# Minibinder variants against a DUF1579 domain-containing protein

The target is a DUF1579 domain-containing protein from Colwelliaceae.

Target sequence: MYRREQLIGSWFSSRQQTNGETHNELAKIHSDGCYEFTFTVLDQENQLMQEYIEVGDWGLVGDVHFTIAKAEIDQQEAFPMDMANPDNYHAYQVIQLDSHIFKYQHIVTKEVFILKRVVDRIAHC

Starting binder sequence: SPAKEPQIGMYLARREARRIRREIKKDTPESRELAREVIDLLAERAGGGNPFIQEIIAEVREELAQ

Folding the sequences together gives this model.
Amino acid sequence: MYRREQLIGSWFSSRQQTNGETHNELAKIHSDGCYEFTFTVLDQENQLMQEYIEVGDWGLVGDVHFTIAKAEIDQQEAFPMDMANPDNYHAYQVIQLDSHIFKYQHIVTKEVFILKRVVDRIAHC
Amino acid sequence: SPAKEPQIGMYLARREARRIRREIKKDTPESRELAREVIDLLAERAGGGNPFIQEIIAEVREELAQ
Repeated sequence: MYRREQLIGSWFSSRQQTNGETHNELAKIHSDGCYEFTFTVLDQENQLMQEYIEVGDWGLVGDVHFTIAKAEIDQQEAFPMDMANPDNYHAYQVIQLDSHIFKYQHIVTKEVFILKRVVDRIAHC
Repeated sequence: SPAKEPQIGMYLARREARRIRREIKKDTPESRELAREVIDLLAERAGGGNPFIQEIIAEVREELAQ
């Protein structure tokens, strides 16, 4: 059983892909129930290729973390999500949550995510 | 080994599907051709190993065919 306050903060992952791209994930989990997820793709020369931002609502019920994606920002243009589309609703089994690590698994696809707690402005800059 | 990792995960696939659907909705010959090109690129990068991504690809292909 995890406490809601344990999720609040900024969480980061960086992975280098076999094609030489770097994929960065930054999750900002706010105490007001909102989240911002930023995904970036850098090329082999660390030049920004893509930036994608998703915003929405999050929660925690026991050891299940859930998100409701409500909008995205793609190439500086904002788009509302279709709230009738079930692909915008996600639930994850929390596997590990402490002051440093947030590991969770999607309950349907079984995809596993591992993020590390960071101070936002240091992690991006 | 990083060489065996897939290049596309679920949220990238969902993001691309939303972009494709926006192009389909514009419903011009040009936007529908672009949608087809992006679908083919998504399918190539995804490969065949993730059935949830394959379902996404099939759905957007069907939408384009309408």

All structures and outcomes here are computed predictions, and none has been tested by experiment.

1. Binder Arg15 to Phe, in helix 1. The predicted interaction gains a great deal of strength over the starting design. Arginine hydrogen-bonds to target Gln50, lies against Tyr52 and pairs with Asp74, whereas phenylalanine settles among target Phe37, Phe39, Tyr52 and Glu54. This largely aromatic patch probably suits a ring better than a charge. Nearby, binder Tyr11 gains contacts with target Tyr92 and Phe113, and binder Glu16 replaces Arg18 in hydrogen bonding to target Tyr52. The mutant becomes the running best.

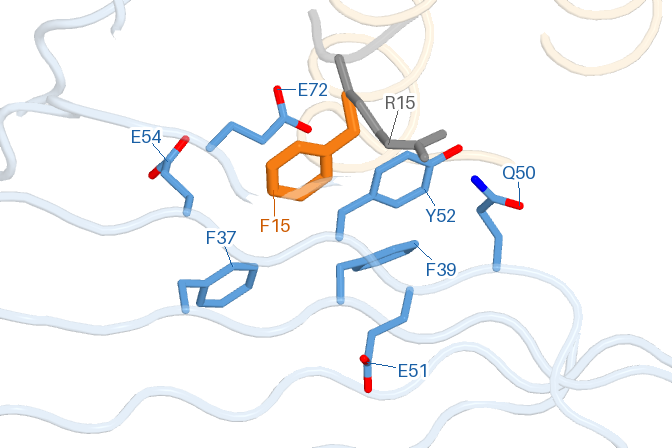
Arg15 to Phe, with the old side chain in gray, the new one in orange, and target residues including Phe37, Phe39, Tyr52 and Glu54 in blue. Only one of the repeated predictions is pictured each time, with dashes for its possible hydrogen bonds; the text goes by what most predictions agree on, which may be fewer bonds.

2. Binder Arg22 to Leu, in helix 1. Taken alone, this mutant is predicted to bind far less tightly than the running best. Arginine forms salt bridges with target Glu72 and Asp74 and rests on Phe79. With leucine, the binder cannot be placed reliably, which suggests that a hydrophobic side chain is no substitute for the charge pairing. Arg22 stays.

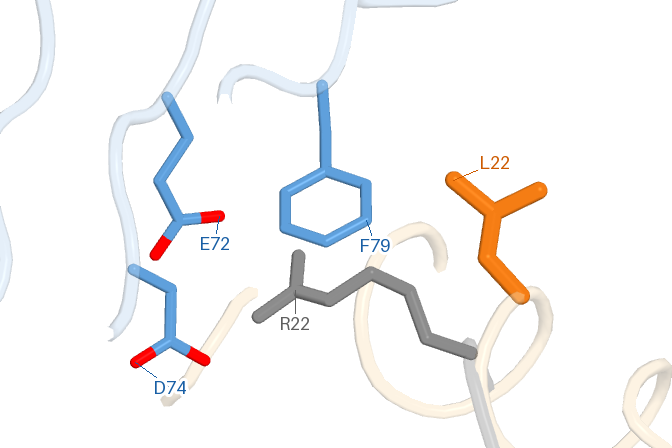
Arg22 to Leu, overlaid on the earlier pose beside target Glu72, Asp74 and Phe79.

3. Binder Arg14 to Asp, in helix 1. When this change is modeled, the complex is strongly destabilized. Arginine pairs with target Glu54 and leans on His90, while the mutant has no dependable binding position. Aspartate is shorter and reverses the charge, so it plausibly turns attraction to target Glu54 into repulsion. Arg14 is retained.

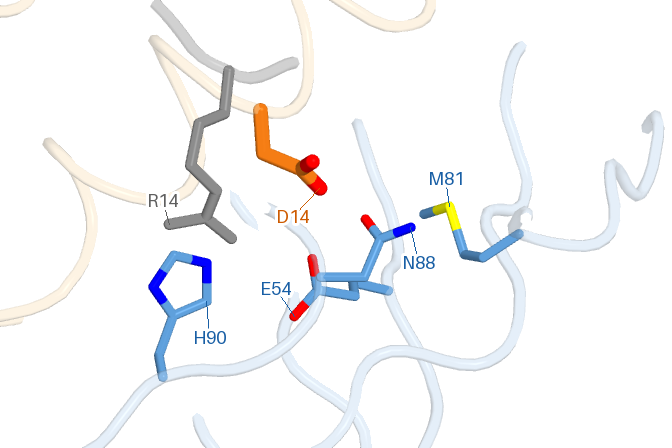
Arg14 to Asp, overlaid on the earlier pose with target Glu54, Met81, Asn88 and His90.

4. Binder Arg45 to Val, in helix 2. The computed interaction loses much of its strength against the running best. Arginine makes a salt bridge to target Glu21, but valine finds no lasting partner. The binder shifts, losing the hydrogen bonds from its Tyr11 to target Tyr92 and from its Arg18 to target Asn88. The bridge from helix 2 may therefore help hold helix 1 in place. The change is dropped.

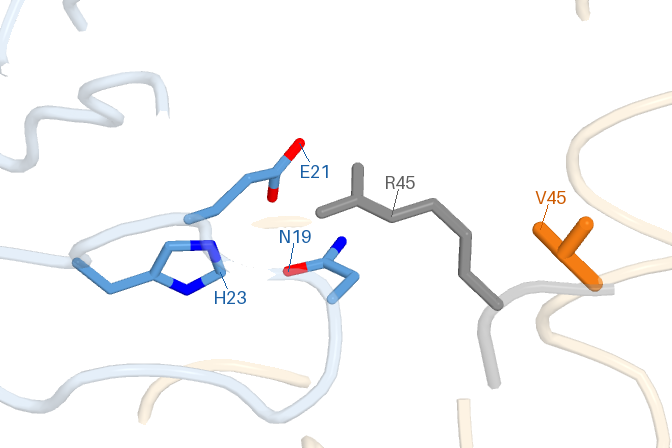
Arg45 to Val, with target Asn19, Glu21 and His23.

5. Binder Gly9 to Asn, in the loop before helix 1. By prediction, this mutant may well bind more tightly than the running best. Glycine only grazes target Glu111, while asparagine hydrogen-bonds to target Glu25. A neutral amide is a natural donor to a carboxylate, and this bond seems to outweigh the packing lost between binder Met10 and target Thr109 and between binder Tyr11 and target Glu25. Asn9 is carried forward with Phe15.

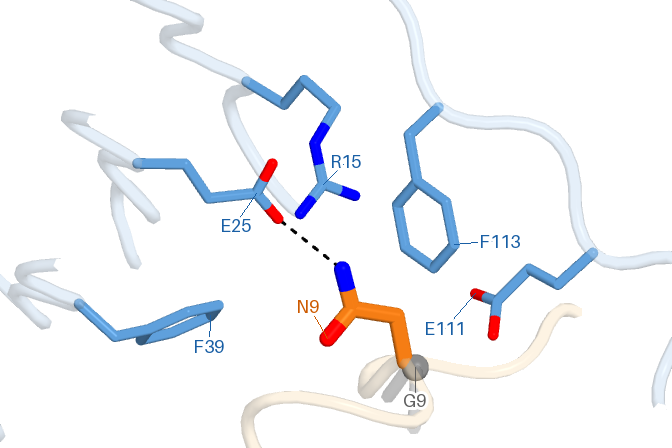
Gly9 to Asn, with target Arg15, Glu25, Phe39, Glu111 and Phe113.

6. Binder Arg22 to Ile. The modeled complex is much less stable than that of the running best. Arginine pairs with target Glu72 and lies on Phe79, whereas isoleucine makes no consistent contact. The binder moves, separating its Phe15 from target Glu72 and costing its Glu16 and Arg19 contacts with target Tyr52. Like leucine, isoleucine presumably lacks the reach and charge needed here. Arg22 stays.

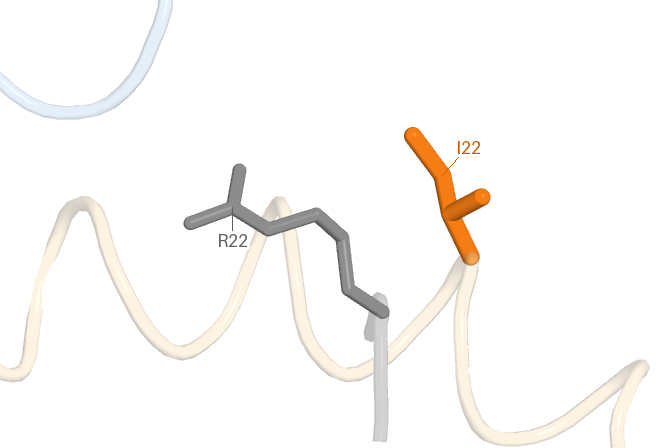
Arg22 to Ile, with the earlier binder overlaid on the new pose and no target residue near enough to draw.

7. Binder Glu16 to Val, in helix 1. The predicted interaction is far weaker than that of the running best. Glutamate both lies against target Tyr52 and hydrogen-bonds to it, and with valine no trustworthy pose emerges. Valine's side chain cannot accept that bond, and its branched shape is less favorable in a helix, so either effect could contribute. Glu16 is kept.

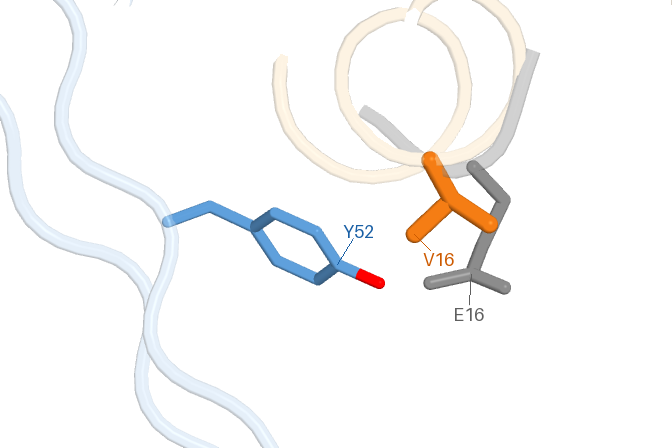
Glu16 to Val, overlaid on the earlier pose next to target Tyr52.

8. Binder Asn9 to Glu. On its own, this change is expected to leave binding much looser than in the running best. Asparagine hydrogen-bonds to target Glu25, whereas glutamate leaves the binder's placement uncertain. A likely cause is the exchange of a hydrogen-bond donor for a negative charge beside an acidic target residue. Asn9 remains.

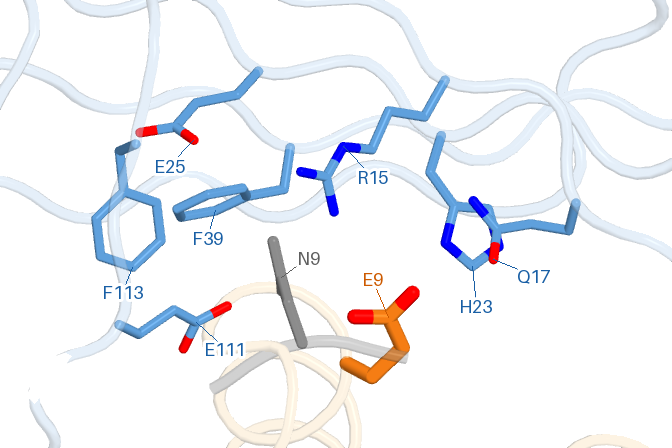
Asn9 to Glu, with target residues including Arg15, Glu25, Glu111 and Phe113.

9. Binder Arg22 to Asn. Modeling this change gives a greatly destabilized complex. Arginine's contacts with target Glu72 and Phe79 disappear, and asparagine forms nothing steady in their place. The binder slips, parting its Phe15 from target Glu72 and breaking the hydrogen bond from its Arg19 to target Tyr52. Polarity alone appears insufficient: together with leucine and isoleucine, this points to a need for a long, positive side chain. The running best is unchanged.

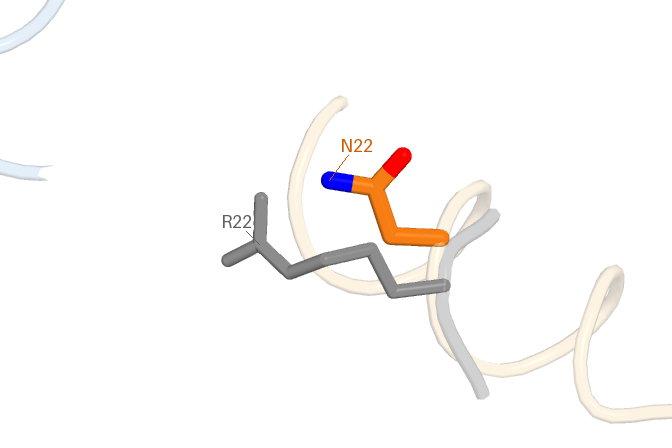
Arg22 to Asn, with the earlier binder superimposed on the new pose and no target residue within drawing range.

10. Binder Glu23 to Tyr, in helix 1. The predicted interaction gains strength over the running best. Glutamate has no regular partner on the target, while tyrosine hydrogen-bonds to target Gln75. Binder Arg14 adds a hydrogen bond to target His90, and binder Arg18 and Arg19 settle against target Glu72 and Tyr52 respectively, though binder Phe52 leaves target Val108. The new bond probably helps, as may removing a negative charge near an acidic surface. Tyr23 joins Asn9 and Phe15 in the running best.

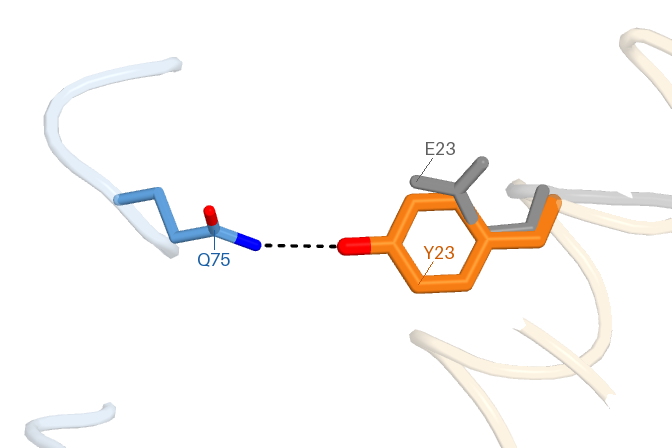
Glu23 to Tyr, with target Gln75.

11. Binder Tyr11 to Trp, in helix 1. The prediction is that this mutant may well bind about as tightly as the running best. Tyrosine sits against target Phe37, Phe39 and Phe113 and hydrogen-bonds to Tyr104. Tryptophan preserves all of this and also touches target Glu54, with no evident benefit. The site seems to accept either large aromatic side chain with a hydrogen-bonding group. Tyr11 stays.

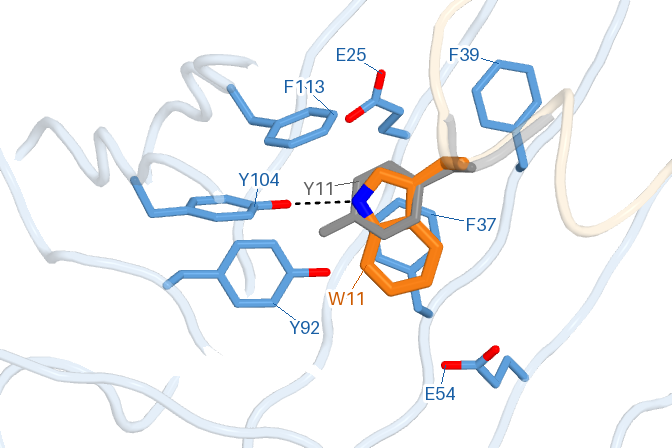
Tyr11 to Trp, with target residues including Phe37, Phe39, Glu54, Tyr104 and Phe113.

12. Binder Tyr11 to Leu. In the model, the complex is severely destabilized. Leucine still meets target Phe37 and Phe113 but gives up Phe39 and the hydrogen bond to Tyr104. Binder Arg14 also loses its bond to target His90, and binder Arg18 its packing against target Glu72. Given that tryptophan is tolerated, hydrophobicity alone looks inadequate, although the roles of ring and hydrogen bond cannot be separated. The change is dropped.

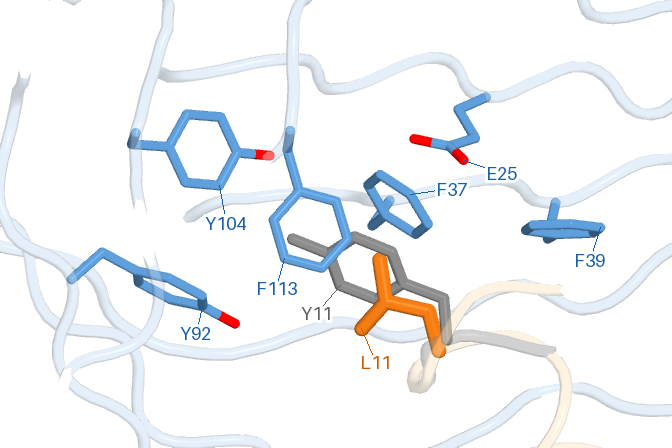
Tyr11 to Leu, with target residues including Phe37, Phe39, Tyr104 and Phe113.

13. Binder Phe15 to Ser. The computed interaction loses strength against the running best. Phenylalanine spans target Phe37, Phe39, Tyr52, Glu54 and Glu72, of which serine reaches only Tyr52. Binder Tyr11 gains a hydrogen bond to target Tyr92, while binder Arg14 loses its own to target His90. Like the original arginine, serine misses the target's phenylalanines, supporting the idea that covering them matters. Phe15 is retained.

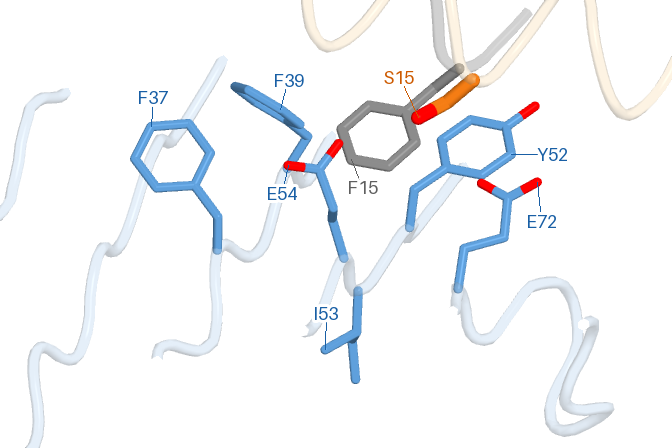
Phe15 to Ser, with target Phe37, Phe39, Tyr52, Ile53, Glu54 and Glu72.

14. Binder Arg18 to Val, in helix 1. Taken alone, this mutant is expected to bind far less tightly than the running best. Arginine forms salt bridges with target Glu54 and Glu72 and lies along Glu72 and Met81. The valine mutant yields no reliable arrangement, probably because a short, uncharged side chain cannot engage those carboxylates. Arg18 stays.

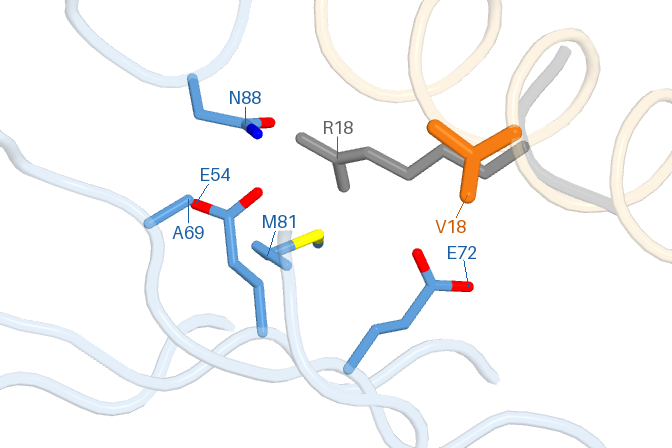
Arg18 to Val, overlaid on the earlier pose with target Glu54, Ala69, Glu72, Met81 and Asn88.

15. Binder Tyr23 to Arg. Once this change is modeled, the complex is far less stable. Tyrosine hydrogen-bonds to target Gln75, but with arginine the binder's position is unresolved. The contacts do not explain so large a loss, since the earlier glutamate also lacked that bond. Extra positive charge is apparently not helpful everywhere along this helix. Tyr23 is kept.

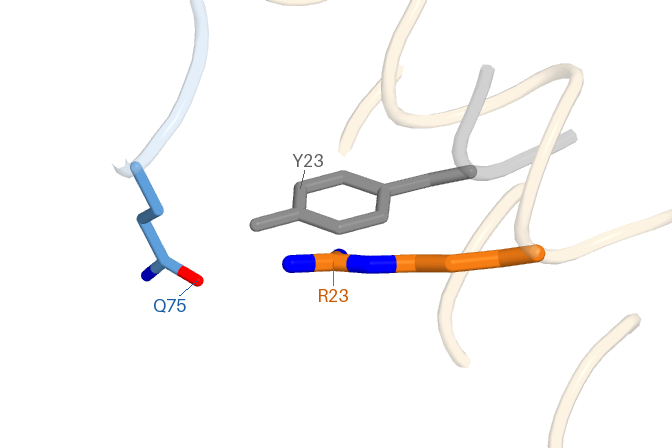
Tyr23 to Arg, with target Gln75.

16. Binder Asn9 to His. The predicted interaction falls far below the strength of the running best. Asparagine hydrogen-bonds to target Glu25 and touches Phe113. Histidine keeps both contacts, adds a hydrogen bond to target Arg15, and presses against target Arg15 and Glu25, so the local contacts do not explain the result. Farther away, hydrogen bonds from binder Arg14 to target His90 and binder Tyr23 to target Gln75 are lost, perhaps because the bulkier ring disturbs how helix 1 sits. Asn9 remains.

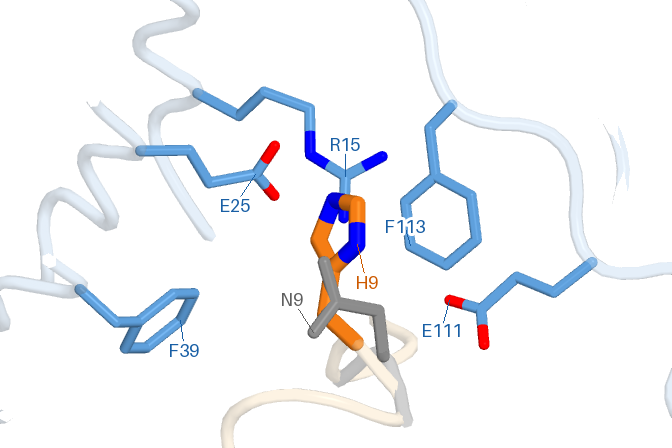
Asn9 to His, with target Arg15, Glu25, Phe39, Glu111 and Phe113.

The best design overall is mutant 10, which combines Gly9 to Asn, Arg15 to Phe and Glu23 to Tyr. It is predicted to bind far better than the starting design, and its interface is modeled with confidence.

Final binder sequence: SPAKEPQINMYLARFEARRIRRYIKKDTPESRELAREVIDLLAERAGGGNPFIQEIIAEVREELAQ

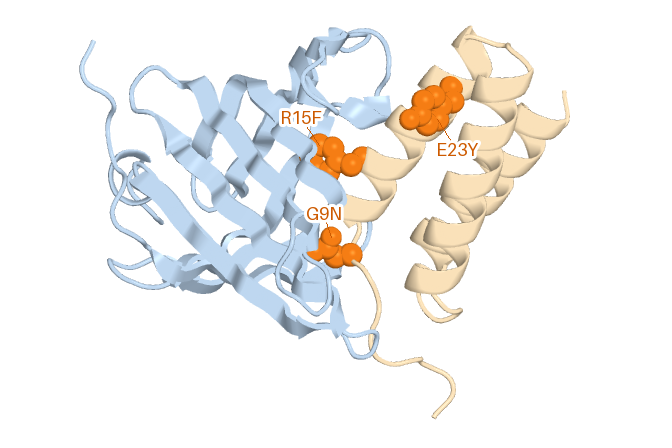
The whole final complex, with the target in pale blue, the binder in pale orange and the side chains that differ from the start as orange spheres.

Against this target, the predictions favor a helix that presents rings to the aromatic patch and arginines to the neighboring acidic residues. Binder position 11 does best with tyrosine or tryptophan, which covers target Phe37, Phe39 and Phe113 and hydrogen-bonds to Tyr104. Binder position 15 favors phenylalanine against target Phe37, Phe39 and Tyr52. Binder Arg18 and Arg22 between them engage target Glu54, Glu72 and Asp74, while binder Arg14 meets target His90 and binder Arg45 reaches from helix 2 to target Glu21.

Around this core, the predictions favor specific hydrogen-bonding partners: binder Asn9 for target Glu25, binder Glu16 for target Gln50 and Tyr52, and binder Tyr23 for target Gln75. They argue against replacing the arginines at binder positions 14, 18, 22 and 45 with shorter neutral or acidic residues, and against trading the rings at 11 and 15 for smaller side chains. They also disfavor valine at 16, arginine at 23, and glutamate or histidine at 9, even though histidine there makes additional contacts.